The target is a formyltransferase family protein from Campylobacter mucosalis.

Target sequence: MKSLEFSYLVSYGYRFMIKPEILSLFDKSAVNLHISLLPFNRGSDPNFWSFVDDTPKGVSIHFLDATLDTGDIIAQKELKFEPKNESFSSTYAVLKDEIELLFMKIWSEIRDFKTTPKPQTGLGSYHKTADKEPYLWFLTNGWDTNIDEFLKKIKS

Starting binder: NLSEEEKEIVEKAAKATLEAWKEIAKEEDEEEIVEILAELAEELSKKLDEDDPKLIIRVLKEFKRQFEEEKKNGDGNFPLTILIKRKKQ

The two are predicted to dock like this:
């Protein structure tokens, strides 16, 4: 019988949960790439909500846990953006580039079980996919909408 | 930046991942799910080098692309995950 011994599970934008019984078979070998500065913006659309809720921004690599986006942090990088110069698509591209670079830097430590994980602390935030529905009207150029213009419209 | 050989490896690894998750979606027996995942991990380890994290990322992105195409043609919500077996332990 085949087994999951010495298997790694790598997720990029984990959103559909693996059964806890199966996830428990990965001892410090199941990780996720998430484009927010956890604990902020757990769940869906982290880039979007980081601007709407004006939270710290960045990218995080963390262990998968029974609860979405709550596992111990392996690595993070905080980022700053100027909303006047950005669209949601442009910040998304930067976040994707940065999380992928972070993964390349940390992968050998994950692979070799040499990470120094830290529990998530602080309040944080969470959103589900449907939460953005009231804001879709204000995305006048879809995800290419200028962020500063968008933010001004939703506050008026 | 991928060679033609690397592109083919990525596409095949992503397809294998997608097909495994589609099979898991039909399965309720946890032991059978574990076996499907273990077979996937074995197959991907033959295609991928665990020392090449760039290739791991490219497979995940290609899996997402193939998943999005499948979603247009049917129901299904799959983890965007791959599995890799360690070669030397």
């Amino acid at each position: 019988m085949k087994s999951l011994e010495f298997s790694y599970l790598v997720s990029y934008g984990y959103r559909f949960m693996i059964k806890p019984e199966i996830l428990s078979l990965f001892d410090k070998s199941a990780v996720n790439l998430h484009i927010s500065l956890l604990p902020f913006n757990r769940g869906s659309d982290p880039n979007f909500w980081s601007f709407v809720d004006d939270t710290p921004k960045g990218v995080s690599i963390h262990f998968l846990d029974a609860t979405l986006d709550t596992g111990d942090i392996i690595a993070q990088k905080e980022l700053k953006f100027e909303p006047k110069n950005e669209s949601f698509s442009s910040t998304y591209a930067v976040l994707k580039d940065e999380i992928e670079l972070l993964f390349m830097k940390i992968w050998s430590e994950i692979r070799d079980f040499k990470t120094t994980p830290k529990p998530q602390t602080g309040l944080g935030s969470y959103h589900k996919t449907a939460d953005k529905e009231p804001y879709l009207w204000f995305l006048t150029n879809g995800w290419d909408t200028n962020i500063d213009e968008f933010l001004k419209k939703i506050k008026s | 930046n991928l060679s033609e050989e690397e592109k083919e490896i990525v596409e095949k690894a992503a397809k294998a991942t997608l097909e495994a998750w589609k099979e898991i979606a039909k399965e309720e027996d946890e032991e059978e799910i574990v076996e499907i995942l273990a077979e996937l991990a074995e197959e991907l380890s033959k295609k991928l080098d665990e020392d090449d994290p760039k290739l791991i990322i490219r497979v995940l992105k290609e899996f997402k692309r193939q998943f999005e195409e499948e979603k247009k043609n049917g129901d299904g919500n799959f983890p965007l995950t791959i599995l890799i077996k360690r070669k030397k332990q």

All structures and binding outcomes here come from computation, not from measurement.

## Design 1: L60I/L83I

Binder Leu60, in the third helix, rests against target Val10 and Tyr12. Leu83, in the binder's strand, lies against target Leu9 and Phe26.

The score is essentially unchanged, so the starting binder remains the best design so far. Each isoleucine keeps the partners its leucine had, which suggests that these patches tolerate a change of branching when size and hydrophobicity are preserved.

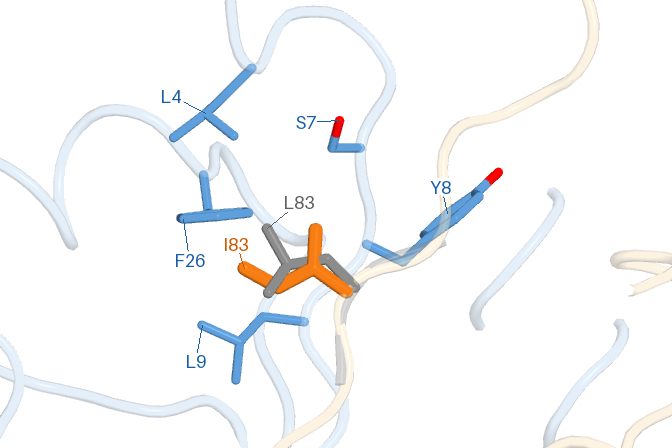
L83I near target Leu9 and Phe26, with the old side chain in gray, the new one in orange and target residues in blue. In every panel, a dashed line is a polar contact in that particular model; the description keeps to bonds found in a majority of the models.

## Design 2: I56L/F78I

Binder Ile56, in the third helix, touches target Val10, Phe103 and Trp107. Phe78, in the loop before the strand, only grazes target Phe16.

The modelled interface deteriorates sharply. Leu56 keeps both aromatic partners but loses Val10, while Ile78 remains marginal. Isoleucine's shape may suit position 56 better, although the mutation at 78 could also contribute.

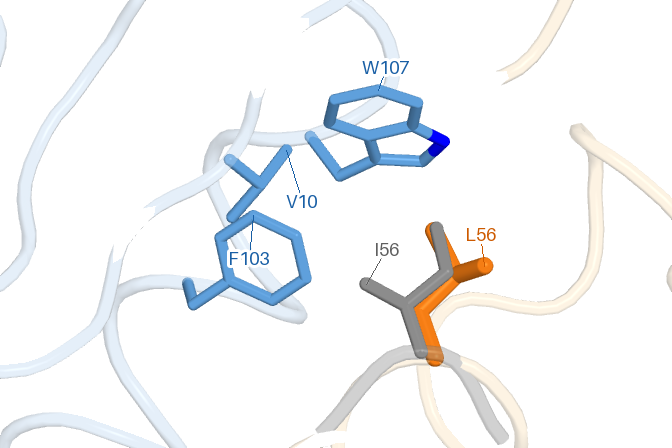
I56L beside target Val10, Phe103 and Trp107.

## Design 3: K64F/N77Y

Lys64, in the binder's third helix, makes faint contact with target Tyr92, and loop residue Asn77 leans on target Phe16.

The result is a large predicted loss. Phe64 merely brushes target Tyr14, and Tyr77 hardly reaches Phe16. Binder Trp21 also loses target Ile18, though binder Leu37 gains target Leu4. Neither new ring finds a snug site, so the pair probably adds bulk without useful burial.

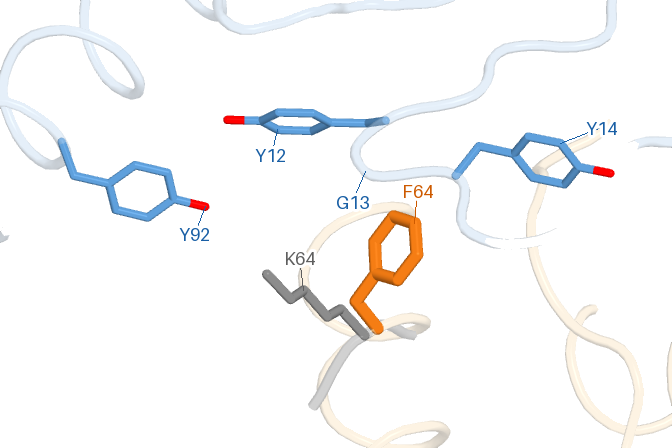
K64F with target Tyr12, Gly13, Tyr14 and Tyr92.

## Design 4: L60F/P79K

Binder Leu60 covers target Val10 and Tyr12, while Pro79, in the loop before the strand, sits against target Ile18.

This design is far inferior by the score. Phe60 adds target Ser11 to its partners, and Lys79 leaves Ile18 for target Arg15 and Phe16. Binder Ala38 and Lys61 lose their packing against target Ser3 and Glu100, respectively. The larger ring may crowd the helix, or the loop may suffer from trading a rigid proline for a positive charge beside an arginine.

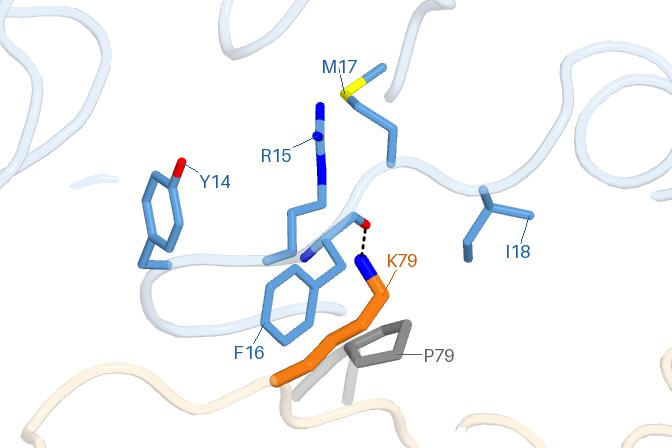
P79K along target residues Tyr14 to Ile18.

## Design 5: E30L/I57R

Glu30, in the binder's second helix, touches target Glu21 despite their shared negative charge. Ile57, in the third helix, lies against target Glu100 and Phe103.

The modelled interface deteriorates badly, and the binder can no longer be placed reliably, so there are no new contacts to interpret. Putting a long, charged arginine against Phe103 is a plausible cause, but its effect cannot be separated from that of E30L.

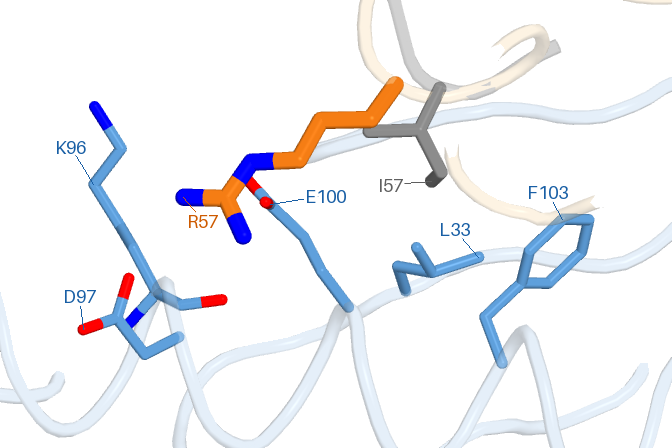
I57R overlaid on the earlier design's pose, near target Lys96, Asp97, Glu100 and Phe103.

## Design 6: E50V/F78V

Binder Glu50, in the loop before the third helix, hydrogen-bonds through its backbone to target Trp107 and touches target Arg111. Binder Phe78 has only its glancing contact with target Phe16.

The pair brings a predicted gain and becomes the best design so far, so both mutations carry forward. Val50 keeps the backbone bond and nestles against target Tyr8 and Trp107, while Val78 stays peripheral. Binder Arg86 now touches target Arg111, and binder Lys64 approaches target Lys96, both like-charge pairings. A compact hydrophobic side chain probably suits the aromatic surface near position 50, though F78V may share the credit.

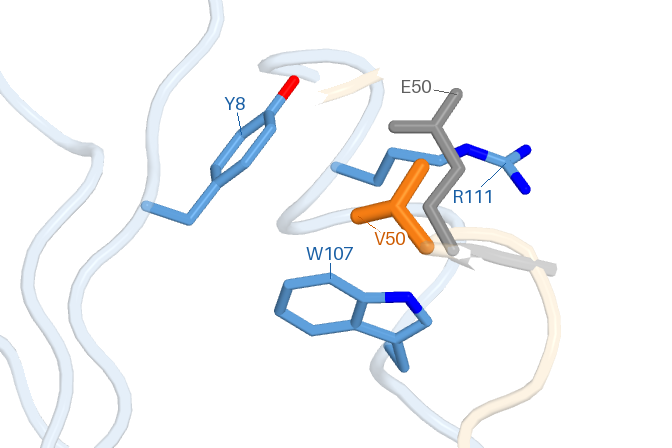
E50V next to target Tyr8, Trp107 and Arg111.

## Design 7: E27Q/P53L

Binder loop residue Glu27 just reaches target Lys19. Pro53, at the start of the third helix, fits against target Phe103, Met104 and Trp107.

A large predicted loss follows. Gln27 has no consistent partner, and Leu53 loses Phe103. Nearby, binder Lys54 loses target Met104, and Ile56 loses target Val10 and Trp107. Binder Leu37 and Ile84 gain contacts, evidently without compensating. Proline is compact and well suited to a helix's first turn, so leucine may unseat this end of the helix.

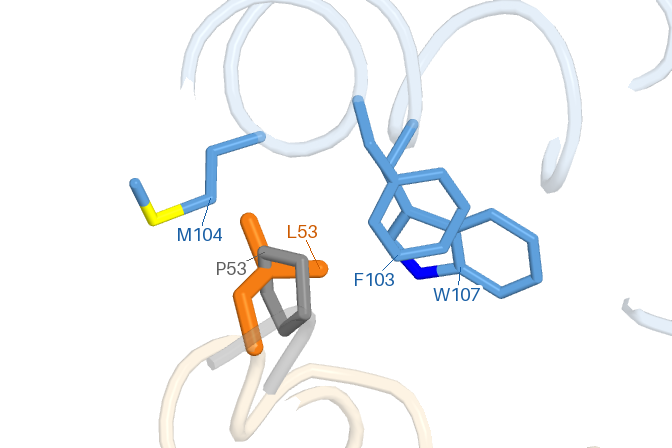
P53L facing target Phe103, Met104 and Trp107.

## Design 8: E30Y/R86Y

Binder Glu30 touches target Glu21 and Ile22. Arg86, just past the strand, pairs its backbone with target Phe6, lies against target Arg111 and forms a salt bridge with target Asp112.

The modelled interface deteriorates. Tyr30 keeps only Glu21. Tyr86 retains the backbone bond and touches target Tyr8 and Arg111, but cannot form the salt bridge. Binder Trp21 and Val50 also lose target Ile18 and Tyr8, respectively. Relieving the like-charge pairings apparently does not make up for what is given away.

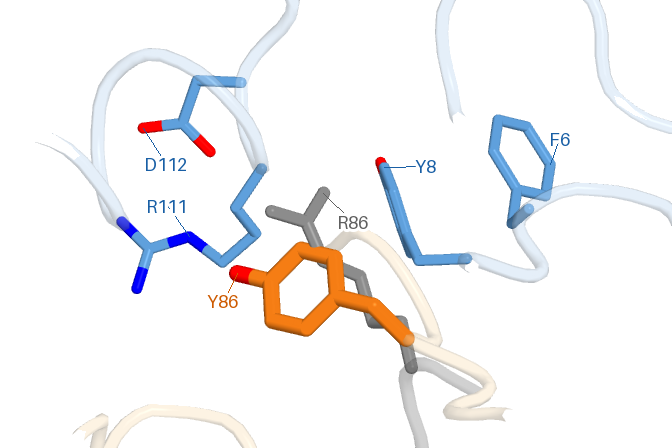
R86Y among target Phe6, Tyr8, Arg111 and Asp112.

## Design 9: P53L/I84Y

Binder Pro53 sits on target Phe103, Met104 and Trp107, and strand residue Ile84 pairs its backbone with target Tyr8.

By the score this design is far inferior, and no dependable binding arrangement emerges. A second large loss with P53L strengthens the suspicion about that mutation, although a bulky tyrosine could also disturb the strand pairing.

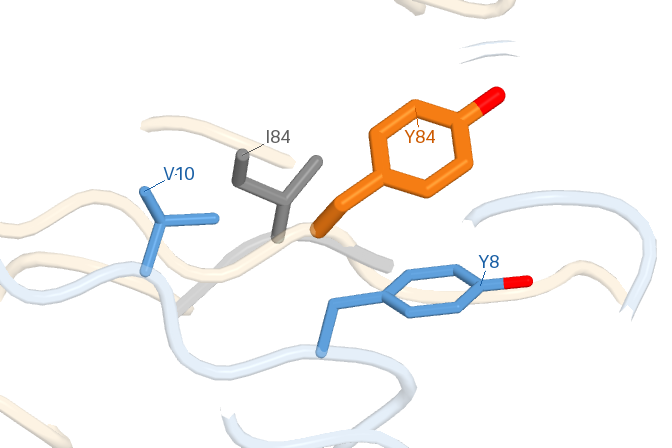
I84Y beside target Tyr8 and Val10.

## Design 10: A41N/T81N

Ala41, in the binder's second helix, skims target Ser7. Thr81, just before the strand, touches target Leu9, Ser11 and Ile18 and hydrogen-bonds to Ser11.

The outcome is a predicted loss, even though Asn41 gains a hydrogen bond to Ser7. Asn81 keeps Leu9 and the Ser11 bond but trades Ile18 for target Tyr14. Binder Pro79 also leaves Ile18, moving to target Phe16. Threonine offers both a hydroxyl and a methyl group, and asparagine may replace only the polar role.

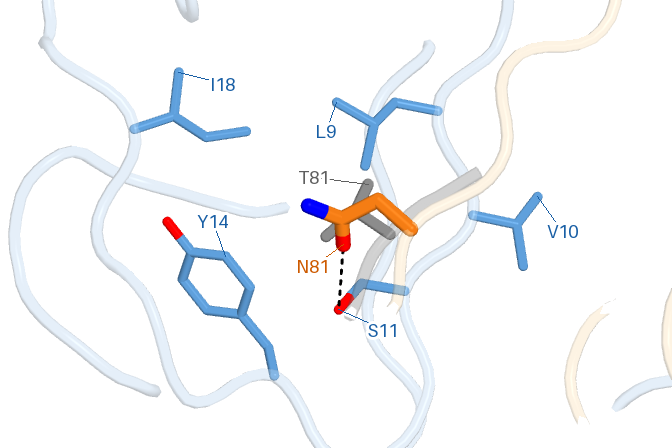
T81N with target Leu9, Ser11, Tyr14 and Ile18.

## Design 11: E27M/T81N

Binder Glu27 lies at the fringe of target Lys19, and Thr81 spans target Leu9, Ser11 and Ile18.

This design is also inferior by the score. Met27 stays marginal, while Asn81 touches Leu9 and Ser11 without the hydrogen bond. Both designs with T81N lose Ile18, which points to threonine's hydrophobic side as useful, though neither tests the mutation alone.

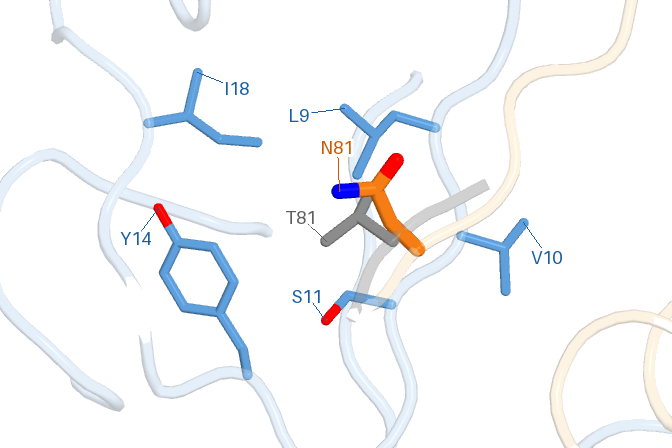
T81N near target Leu9, Val10, Ser11 and Ile18.

## Design 12: K61Q/R86K

Lys61, in the binder's third helix, forms a salt bridge with target Glu100, and binder Arg86 forms one with target Asp112.

The modelled interface deteriorates here too. Gln61 manages only a hydrogen bond to Glu100. Lys86 keeps the backbone pairing and settles against target Phe6, Tyr8 and Phe113 instead of bridging to Asp112. Losing both salt bridges is the likely cost, and at position 86 positive charge alone seems insufficient without arginine's reach and geometry.

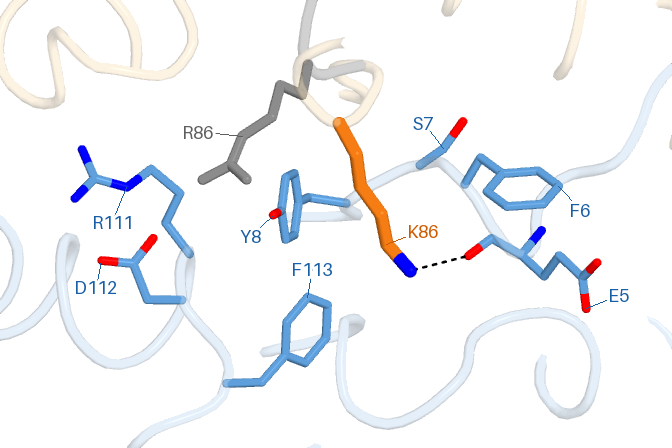
R86K with target Phe6, Tyr8, Arg111, Asp112 and Phe113.

## Design 13: L60F/P79A

Binder Leu60 contacts target Val10 and Tyr12, and Pro79 contacts target Ile18.

The predicted loss is large. Phe60 again extends to target Ser11, while Ala79 leaves Ile18 and scarcely reaches target Arg15 and Phe16. Binder Ile56 also loses target Val10. Since alanine is neutral, the charge introduced in design 4 cannot explain both results. The shared suspects are the bulk of Phe60 and the missing proline.

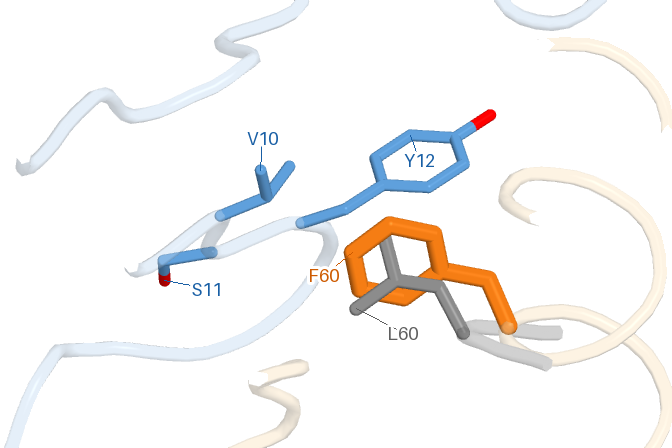
L60F over target Val10, Ser11 and Tyr12.

## Design 14: K64R/L80N

Binder Lys64 now hydrogen-bonds to target Tyr92 and sits near the like-charged target Lys96. Loop residue Leu80 contributes through its backbone, bonding to target Ser11 and Tyr12.

The modelled interface improves, and both mutations join the best design so far. Asn80 keeps the Ser11 bond, hydrogen-bonds to the target backbone at Gly13, Arg15 and Phe16, and lies against Tyr14 and Phe16. Its backbone now pairs with Phe16 rather than Tyr12. Binder Phe67 and Lys71 also close in on Phe16, though Val50, Ile56 and Lys61 shed some packing.

Arg64 only brushes target Tyr12 and Tyr92 and is no longer close to Lys96. The likeliest source of the gain is asparagine's amide satisfying backbone groups in the target loop, which leucine's side chain cannot do, but K64R may help too.

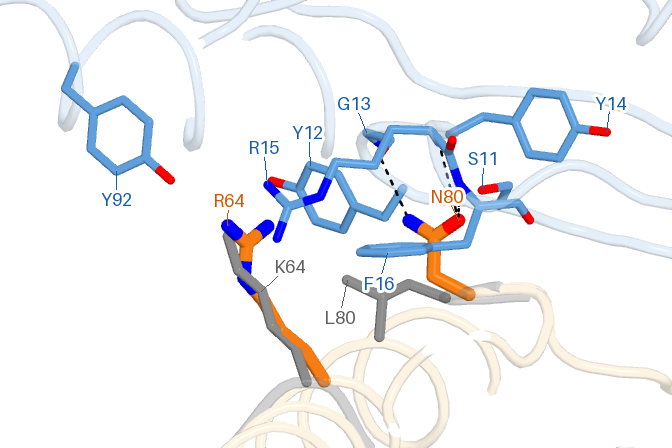
L80N and K64R with target residues Ser11 to Phe16 and Tyr92.

## Design 15: W21Y/E27Q

Trp21, in the binder's first helix, covers target Ile18 and Ile22, while Glu27 lightly contacts target Lys19.

The modelled interface deteriorates steeply. Neither Tyr21 nor Gln27 holds a lasting contact. Binder Pro79 loses Ile18, and Phe67 and Lys71 lose target Phe16, although some packing returns elsewhere. Tyrosine may be too small to span the isoleucines. However, E27Q also appeared in design 7, so removing that charge may matter more than its faint contact suggests.

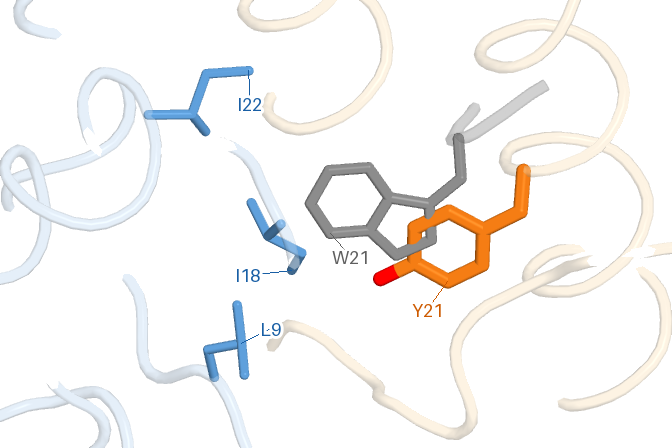
W21Y near target Leu9, Ile18 and Ile22.

## The final design and what the target wants

Design 14 is the best overall. It carries E50V/K64R/F78V/L80N, is superior to the start by the score, and has a confidently predicted interface.

Final binder: NLSEEEKEIVEKAAKATLEAWKEIAKEEDEEEIVEILAELAEELSKKLDVDDPKLIIRVLKEFRRQFEEEKKNGDGNVPNTILIKRKKQ

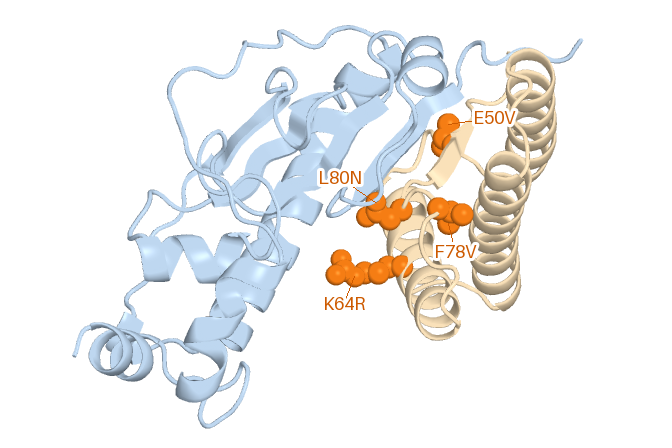
The final complex, with the target in pale blue, the binder in pale orange and side chains that differ from the start as orange spheres.

The predictions favor a binder that pairs its backbone with target Val10, Tyr8 and Phe6 through Ile82, Ile84 and Arg86. Leading into that strand, they favor proline at 79 against target Ile18, asparagine at 80 bonding to the target's Gly13 to Phe16 loop, and threonine at 81 for its mixed polar and hydrophobic contacts.

Around this pairing, the favored side chains are mostly hydrophobic and closely fitted. Binder Val50, Pro53, Ile56 and Ile57 gather around target Phe103, Met104 and Trp107, and Trp21 covers target Ile18 and Ile22. Leucine or isoleucine appears acceptable at 60 and 83. At the edges, the predictions favor keeping the salt bridges from binder Asp51, Lys61, Glu68 and Arg86 to target Arg111, Glu100, Arg15 and Asp112, respectively.

They disfavor added bulk at binder positions 53, 60 and 84, charge at 57, new aromatic rings at 64 and 77, and replacement of Trp21, Glu27 or the interface prolines. Because every design changes a pair of residues, these preferences for individual positions remain inferences.